A histidine sits in a loop beside a patch of small hydrophobic side chains on the target, a Cupin 2 conserved barrel domain protein from Pseudothermotoga. Facing it is a 75-residue helical minibinder. Every structure and outcome here is computed, so each verdict on binding is a prediction and not a measurement.

Target: MLQNQVCATGKLNVGGVYMIYDMNSAKIVVKNEAVDARKIYEKHVVVAHISIQPNKVLEKHSSDTDALMYVLEGKAKVTINDQTVLLSKDQIVEFPKNVMHEIENIGNDVLRILVFKYPEE

Starting binder: ESREAAFERLSAAARELMEDRRMTAEEAMAEVRRRMREEGMSEEEVEELARQLEVVIKWQYMDLEWRRRRRRRRQ

Predicted starting complex, target first:
Amino acid sequence: MLQNQVCATGKLNVGGVYMIYDMNSAKIVVKNEAVDARKIYEKHVVVAHISIQPNKVLEKHSSDTDALMYVLEGKAKVTINDQTVLLSKDQIVEFPKNVMHEIENIGNDVLRILVFKYPEE
Amino acid sequence: ESREAAFERLSAAARELMEDRRMTAEEAMAEVRRRMREEGMSEEEVEELARQLEVVIKWQYMDLEWRRRRRRRRQ
């Protein structure tokens, strides 16, 4: 076995710079004392990060694209149409297109979520 | 008219202004503020409701721009 192959992997410069998308480079959609919503990534899919302060609500609205909501931190009460679900860290709920929904932070700490939007086929 | 009903009505109006009349989020917000004042809301009521509307309107405008970019055709 060639010992140089193991050393070569350790000696290889990991060449190339991968495009990194983070909160510092994210486009601010809206930011106020209650809500900070930013697009981290936007091409054929959108990845948005939203923080919602305690007892604040991202008010009722709908979208013409399907979306997923992933809870990074905190506790959410999500109303979809007229049904309510509670979510916490590492849970996902779907937002079907053209269905009204709202997101409330029911916890005592910041609610942080990711929203993934993807085009219809 | 309740606060909730006013929010929903004005939110829907802003969406139509942005979608049908091609207003920006800022233009739609200005028009909605004008309507609130014309309807007799106090400046305090206008500012409070506008803060709530701004979040949804800016978010919806972003959705609208993304959709338009995806569907734009070259002429």

That histidine is the target's H61. The binder meets the site mainly with its third helix, where all the substitutions below lie. Each round is compared with the baseline, the best design so far.

What happens with W59→E, at a binder tryptophan resting on the target's A37, A48 and I50? The predicted loss is large. The glutamate still touches I50 and hydrogen-bonds to the target's H61 and, through backbone, K117, but it leaves both alanines. A small charged group probably covers this hydrophobic patch poorly.

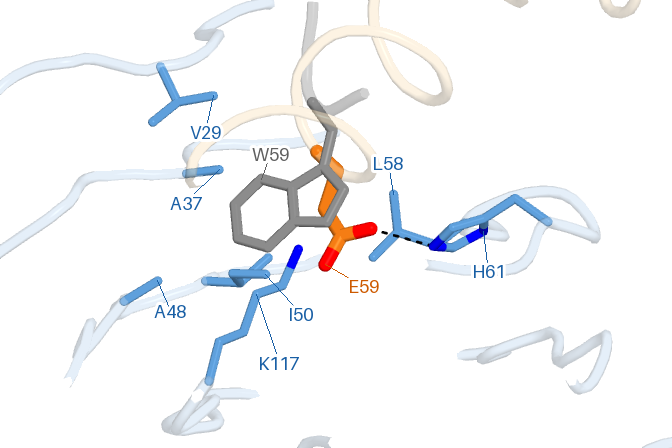
Binder substitution W59→E near target A37, A48, I50 and H61, with the old side chain gray, the new one orange and target residues blue. Throughout, dashed lines are the polar contacts of just the one model drawn; some don't hold up in repeat predictions, and the text doesn't count them.

How about E65→R, where the binder's glutamate only grazes the target's K27? It is expected to hurt. The arginine finds no lasting partner. A positive charge may be unwelcome near the target's K27 and K39, though no direct contact shows this.

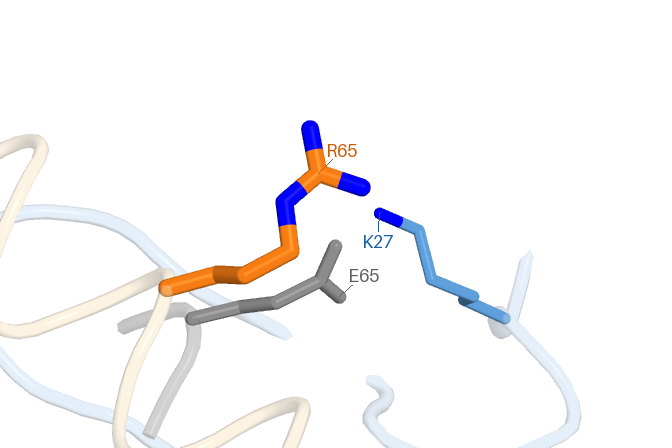
Binder substitution E65→R beside target K27.

The binder's K58 lies against the target's V29 and V30, so what does K58→L do? It is predicted to destabilize the complex greatly. Leucine keeps V29 but loses V30. Lysine's long, flexible chain may suit this surface better, and its charge may matter too.

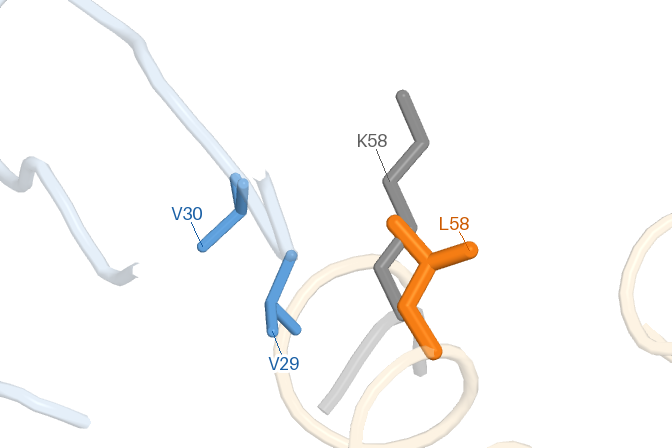
Binder substitution K58→L with target V29 and V30.

What comes of Q52→L/V56→Q, when the binder's Q52 just brushes the target's E59 and its V56 sits against that glutamate and H61? The pair brings a predicted gain and becomes the baseline. L52 leans on the target's E59, while Q56 stays on H61 and hydrogen-bonds to the backbone of S62. The binder's R51 now forms a salt bridge with that same glutamate, its F7 moves onto the target's M100, and its E8 loses a salt bridge to the target's K60. A closer fit along this loop is plausible, but neither substitution can be credited alone.

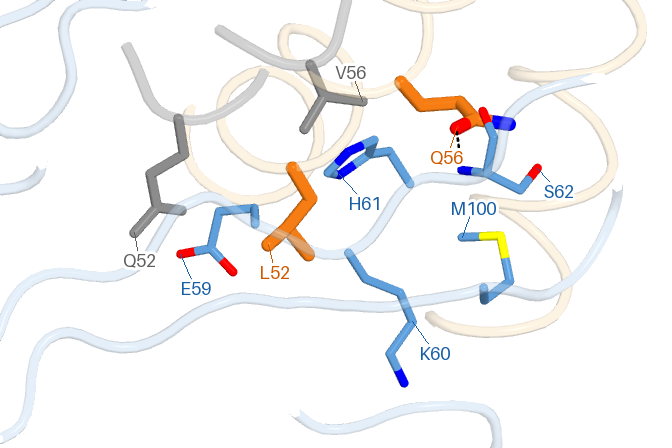
Binder substitutions Q52→L/V56→Q with target E59, K60, H61, S62 and M100.

Does R73→Y matter, near the binder's tail, where the arginine hardly reaches the target's K43? The prediction is essentially unchanged, and the baseline stays. Tyrosine makes no persistent contact, suggesting that this position lies at the fringe of the interface.

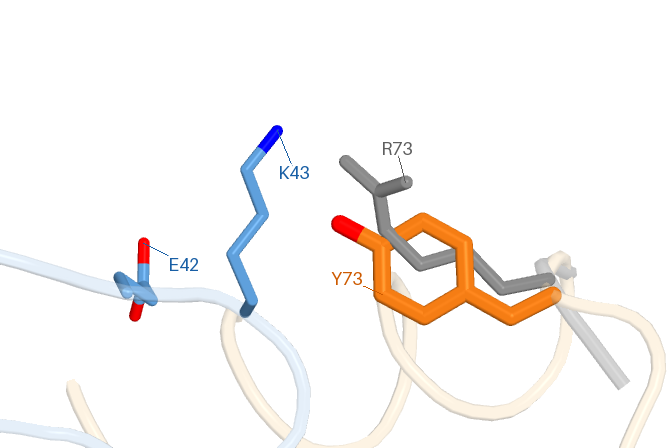
Binder substitution R73→Y near target E42 and K43.

The binder's W66 spreads over the target's E42, V45, V46, T65, K117, Y118 and P119 and hydrogen-bonds to the backbone of K43. What follows from W66→H? The predicted effect is strongly negative. Histidine hydrogen-bonds to E42 and the backbones of K43 and H44, but gives up V45, T65, K117 and Y118. In this setting, the new polar contacts apparently fail to repay the lost coverage.

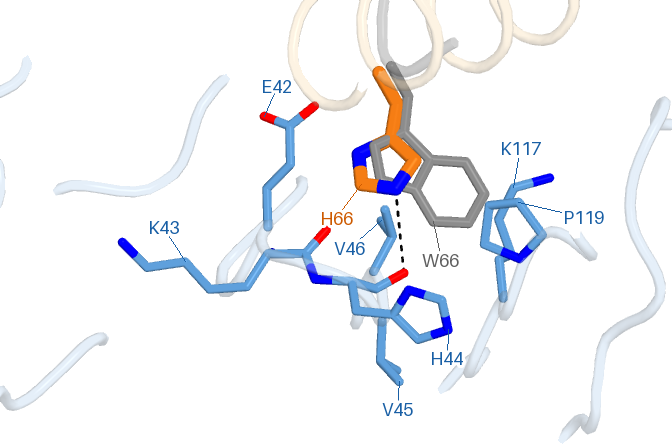
Binder substitution W66→H among target E42, K43, H44, V45, V46, K117 and P119.

What of V55→A, at a binder valine now nestled against the target's L58, E59 and H61? It is expected to hurt badly. No reliable bound arrangement emerges, so there are no new contacts to read. Trimming the valine's branches probably leaves a gap against the target.

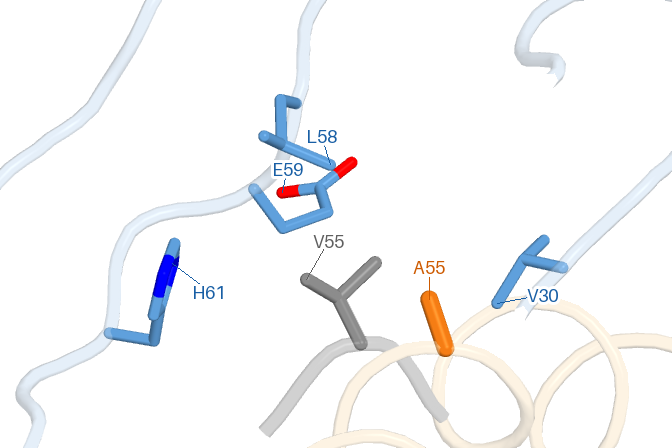
Binder substitution V55→A with target V30, L58, E59 and H61.

How does the binder take E54→Q, when its glutamate scarcely meets the target's N32? A large loss is predicted. Glutamine holds no steady contact, the binder's V55 slips off the target's L58, and the binder's K58 and W59 leave the target's V30. Since the size hardly changes, the negative charge may be what helps position this stretch of helix.

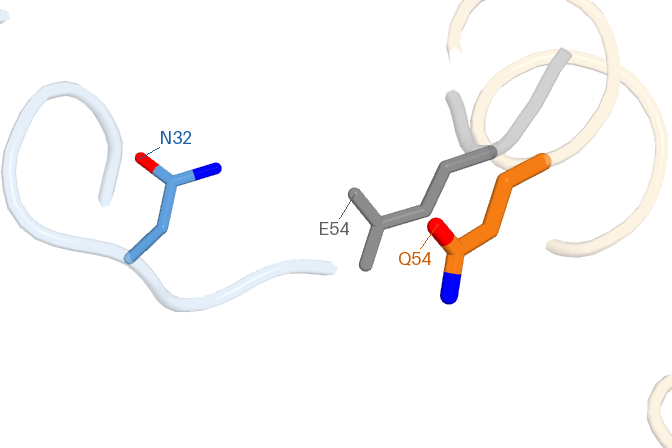
Binder substitution E54→Q beside target N32.

The binder's R51 forms a salt bridge with the target's E59, and its L52 rests on the same residue. Where does R51→K/L52→F lead? The pair is predicted to destabilize the complex severely, and the model cannot place the binder with confidence. Lysine's shorter reach or phenylalanine's bulk could be responsible, but the two cannot be separated.

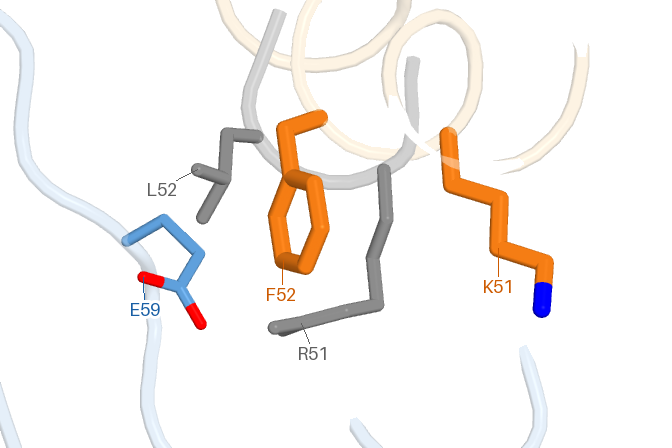
Binder substitutions R51→K/L52→F around target E59.

And R69→Y, where the binder's arginine pairs with the target's E42 but also lies close to the positive K39? This is predicted to stabilize the complex, and it joins the baseline. Tyrosine settles against the target's K43. Removing the repulsion and laying a ring along that lysine may outweigh the lost salt bridge.

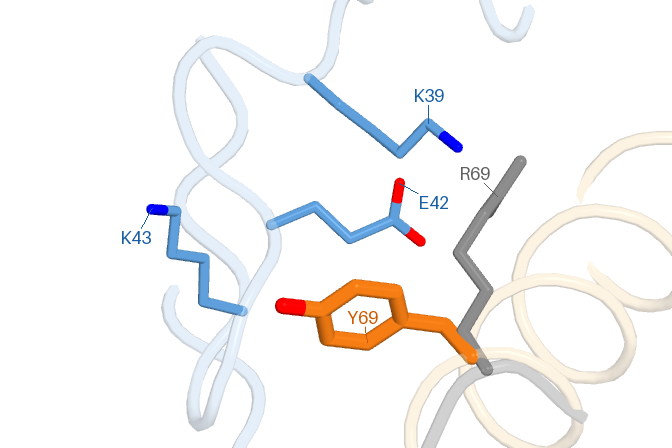
Binder substitution R69→Y with target K39, E42 and K43.

The binder's D63 hydrogen-bonds to the target's S63 and the backbone of D64 and forms a salt bridge with K117, though it sits near the like charge of D64. How does D63→R fare? The predicted loss is large, with no dependable model of the complex. Arginine would probably disrupt that compact network and set a positive charge against K117.

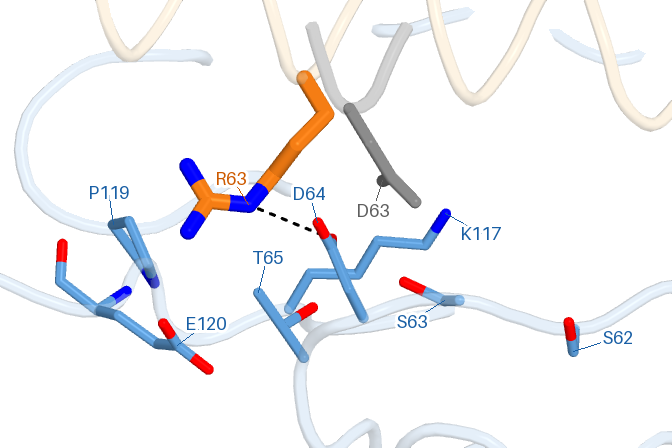
Binder substitution D63→R with target S62, S63, D64, T65 and K117.

What does E54→K do at the binder glutamate that only skims the target's N32? It is expected to hurt a great deal. Lysine finds no stable partner, the binder's V55 loses the target's L58 and E59, and the binder's K58 loses the target's V30. As with glutamine, removing the acid appears to unsettle its neighbors, although its own faint contact does not explain so large an effect.

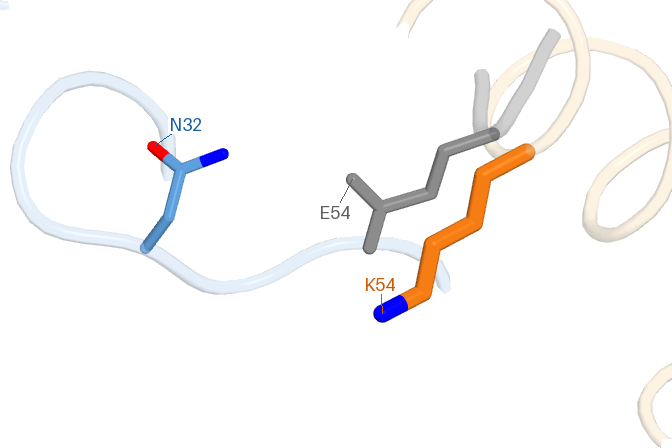
Binder substitution E54→K beside target N32.

The binder's M62 touches the target's V29, K39 and K117. What is the effect of M62→W? The predicted result is about even, so methionine stays. Tryptophan keeps those partners, adds V46 and A48, and hydrogen-bonds to E42. There seems to be room for a large ring, but the added contacts bring no predicted benefit.

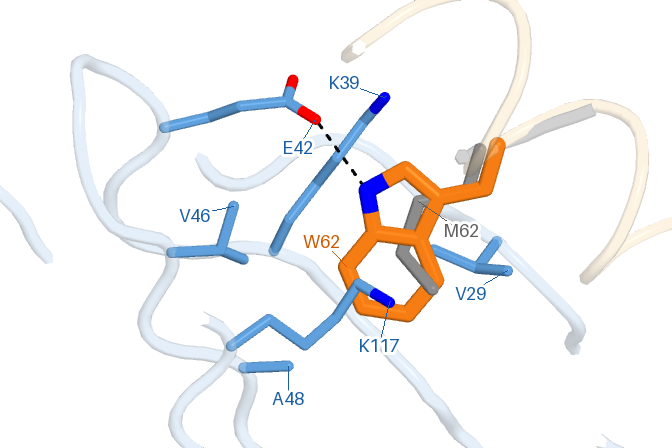
Binder substitution M62→W with target V29, K39, E42, V46, A48 and K117.

What does W66→H do on the present baseline, where the binder's tryptophan still spans the target from E42 and V46 to K117 and P119? This time it is expected to help, and it is carried forward. Histidine lies against E42, V46 and P119 and hydrogen-bonds to the backbones of K43 and H44. Elsewhere, the binder's E54 gains a hydrogen bond to the target's N32, and its R70 meets the target's P119. The only sequence difference from the earlier attempt is the binder's Y69, about a helical turn away. Tyrosine may let histidine seat more favorably than arginine did, though the contacts do not fully explain the reversal.

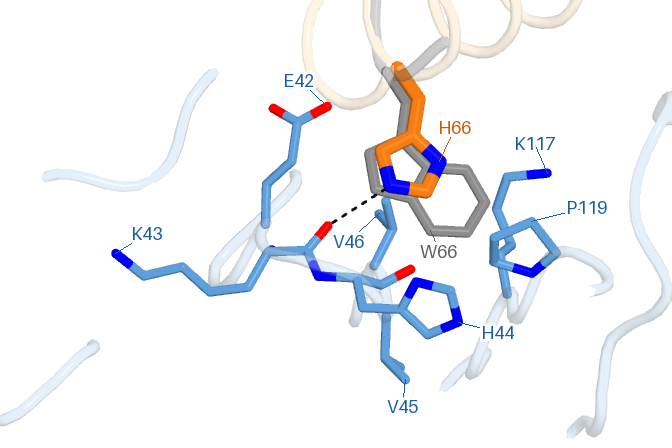
Binder substitution W66→H with target E42, K43, H44, V46 and P119.

How does K58→I/W59→E turn out, with the binder's lysine on the target's V29 and V30, and its tryptophan across those valines, A37, I50, L58 and H61? The predicted effect is negative. Isoleucine holds only V30. Glutamate leaves the hydrophobic patch, touching the target's H61 and S63 and forming a salt bridge with K117, while the binder's E65 loses its salt bridge to the target's K39. Lost hydrophobic cover is a likely cause, but this round cannot divide the cost between the substitutions.

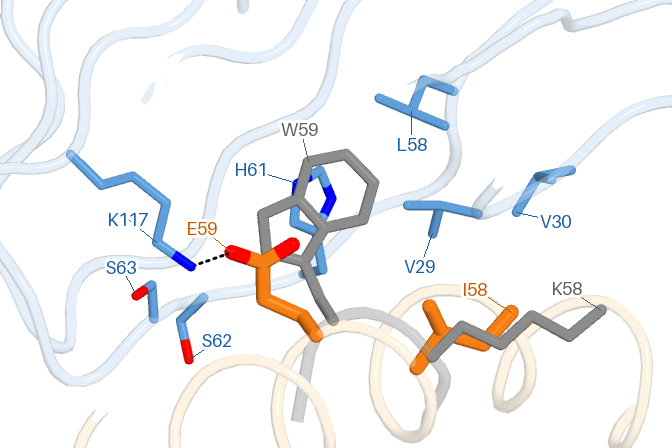
Binder substitutions K58→I/W59→E with target V29, V30, L58, H61, S63 and K117.

What about V55→G, at the binder valine tucked against the target's L58, E59 and H61? A heavy loss is predicted, and no trustworthy bound structure results. Like alanine, glycine probably leaves the space unfilled, and it may also loosen the helix.

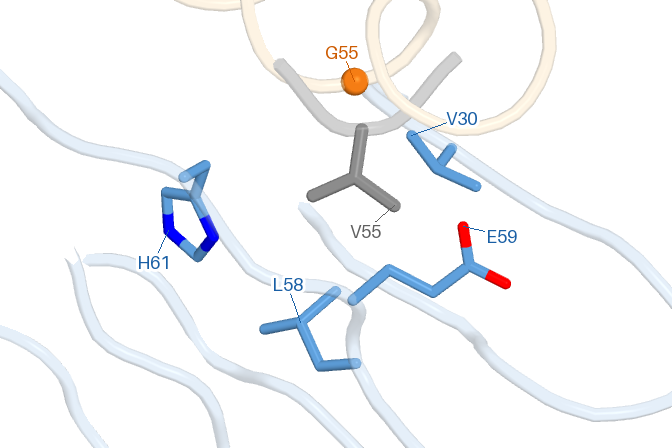
Binder substitution V55→G with target V30, L58, E59 and H61.

And K58→I by itself, replacing the binder lysine that lies over the target's V29 and V30? It is predicted to destabilize the complex sharply. Isoleucine touches both valines, yet the binder's E54, V55 and W59 lose the target's N32, L58 and A37, respectively. Touching the valines is evidently not enough. Lysine may also steady the helix by pairing with the binder's E54 a turn away, an inference that would fit the leucine result and both substitutions of that glutamate.

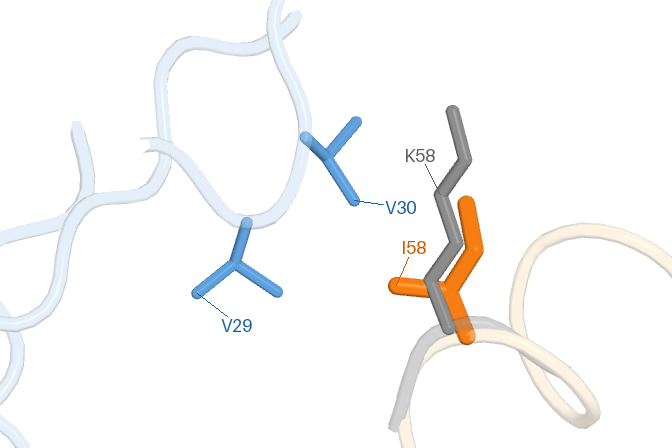
Binder substitution K58→I with target V29 and V30.

What results from K58→I/M62→L, given that the binder's K58 covers the target's V29 and V30, and its M62 touches V29, K39 and K117? The pair is expected to hurt greatly, and the binder's placement is left uncertain. Isoleucine alone already brings a large predicted loss, so little can be concluded about leucine.

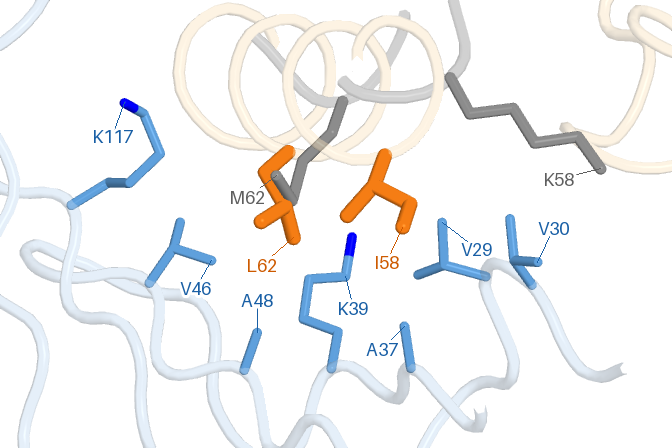
Binder substitutions K58→I/M62→L with target V29, V30, K39 and K117.

The best design overall carries Q52→L/V56→Q/W66→H/R69→Y. Its interface is modeled with confidence, and its predicted gain over the starting binder is large.

Final binder: ESREAAFERLSAAARELMEDRRMTAEEAMAEVRRRMREEGMSEEEVEELARLLEVQIKWQYMDLEHRRYRRRRRQ

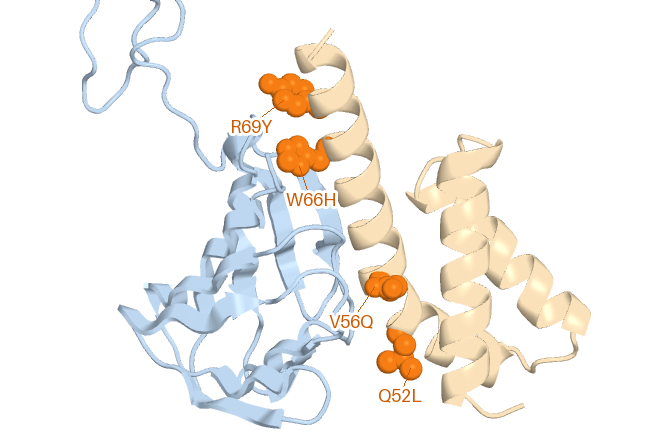
The whole final complex, with the target pale blue, the binder pale orange and side chains that differ from the start as orange spheres.

The predictions favor a binder whose third helix combines a hydrophobic center with well-placed polar groups. At that center, they favor valine at binder position 55 against the target's L58, E59 and H61, and tryptophan at 59 over the target's V29, V30, A37 and I50. Beside these, the binder's acidic E54 and long, basic K58 are preferred, as is its short, acidic D63 facing the target's S63 and K117. Binder position 62 accepts methionine or tryptophan, and glutamate is favored over arginine at 65, near the target's K39.

Along the target's H61 loop, the predictions favor the binder's L52 and Q56 together, with its R51 paired to the target's E59. At the target's K43 loop, they favor tyrosine at binder position 69 and, with that tyrosine present, a histidine at 66 that hydrogen-bonds to the backbone. They weigh against shrinking the binder's V55, putting an acid in place of its W59, replacing its K58 with a branched hydrophobic residue, or removing the negative charge from its positions 54, 63 and 65.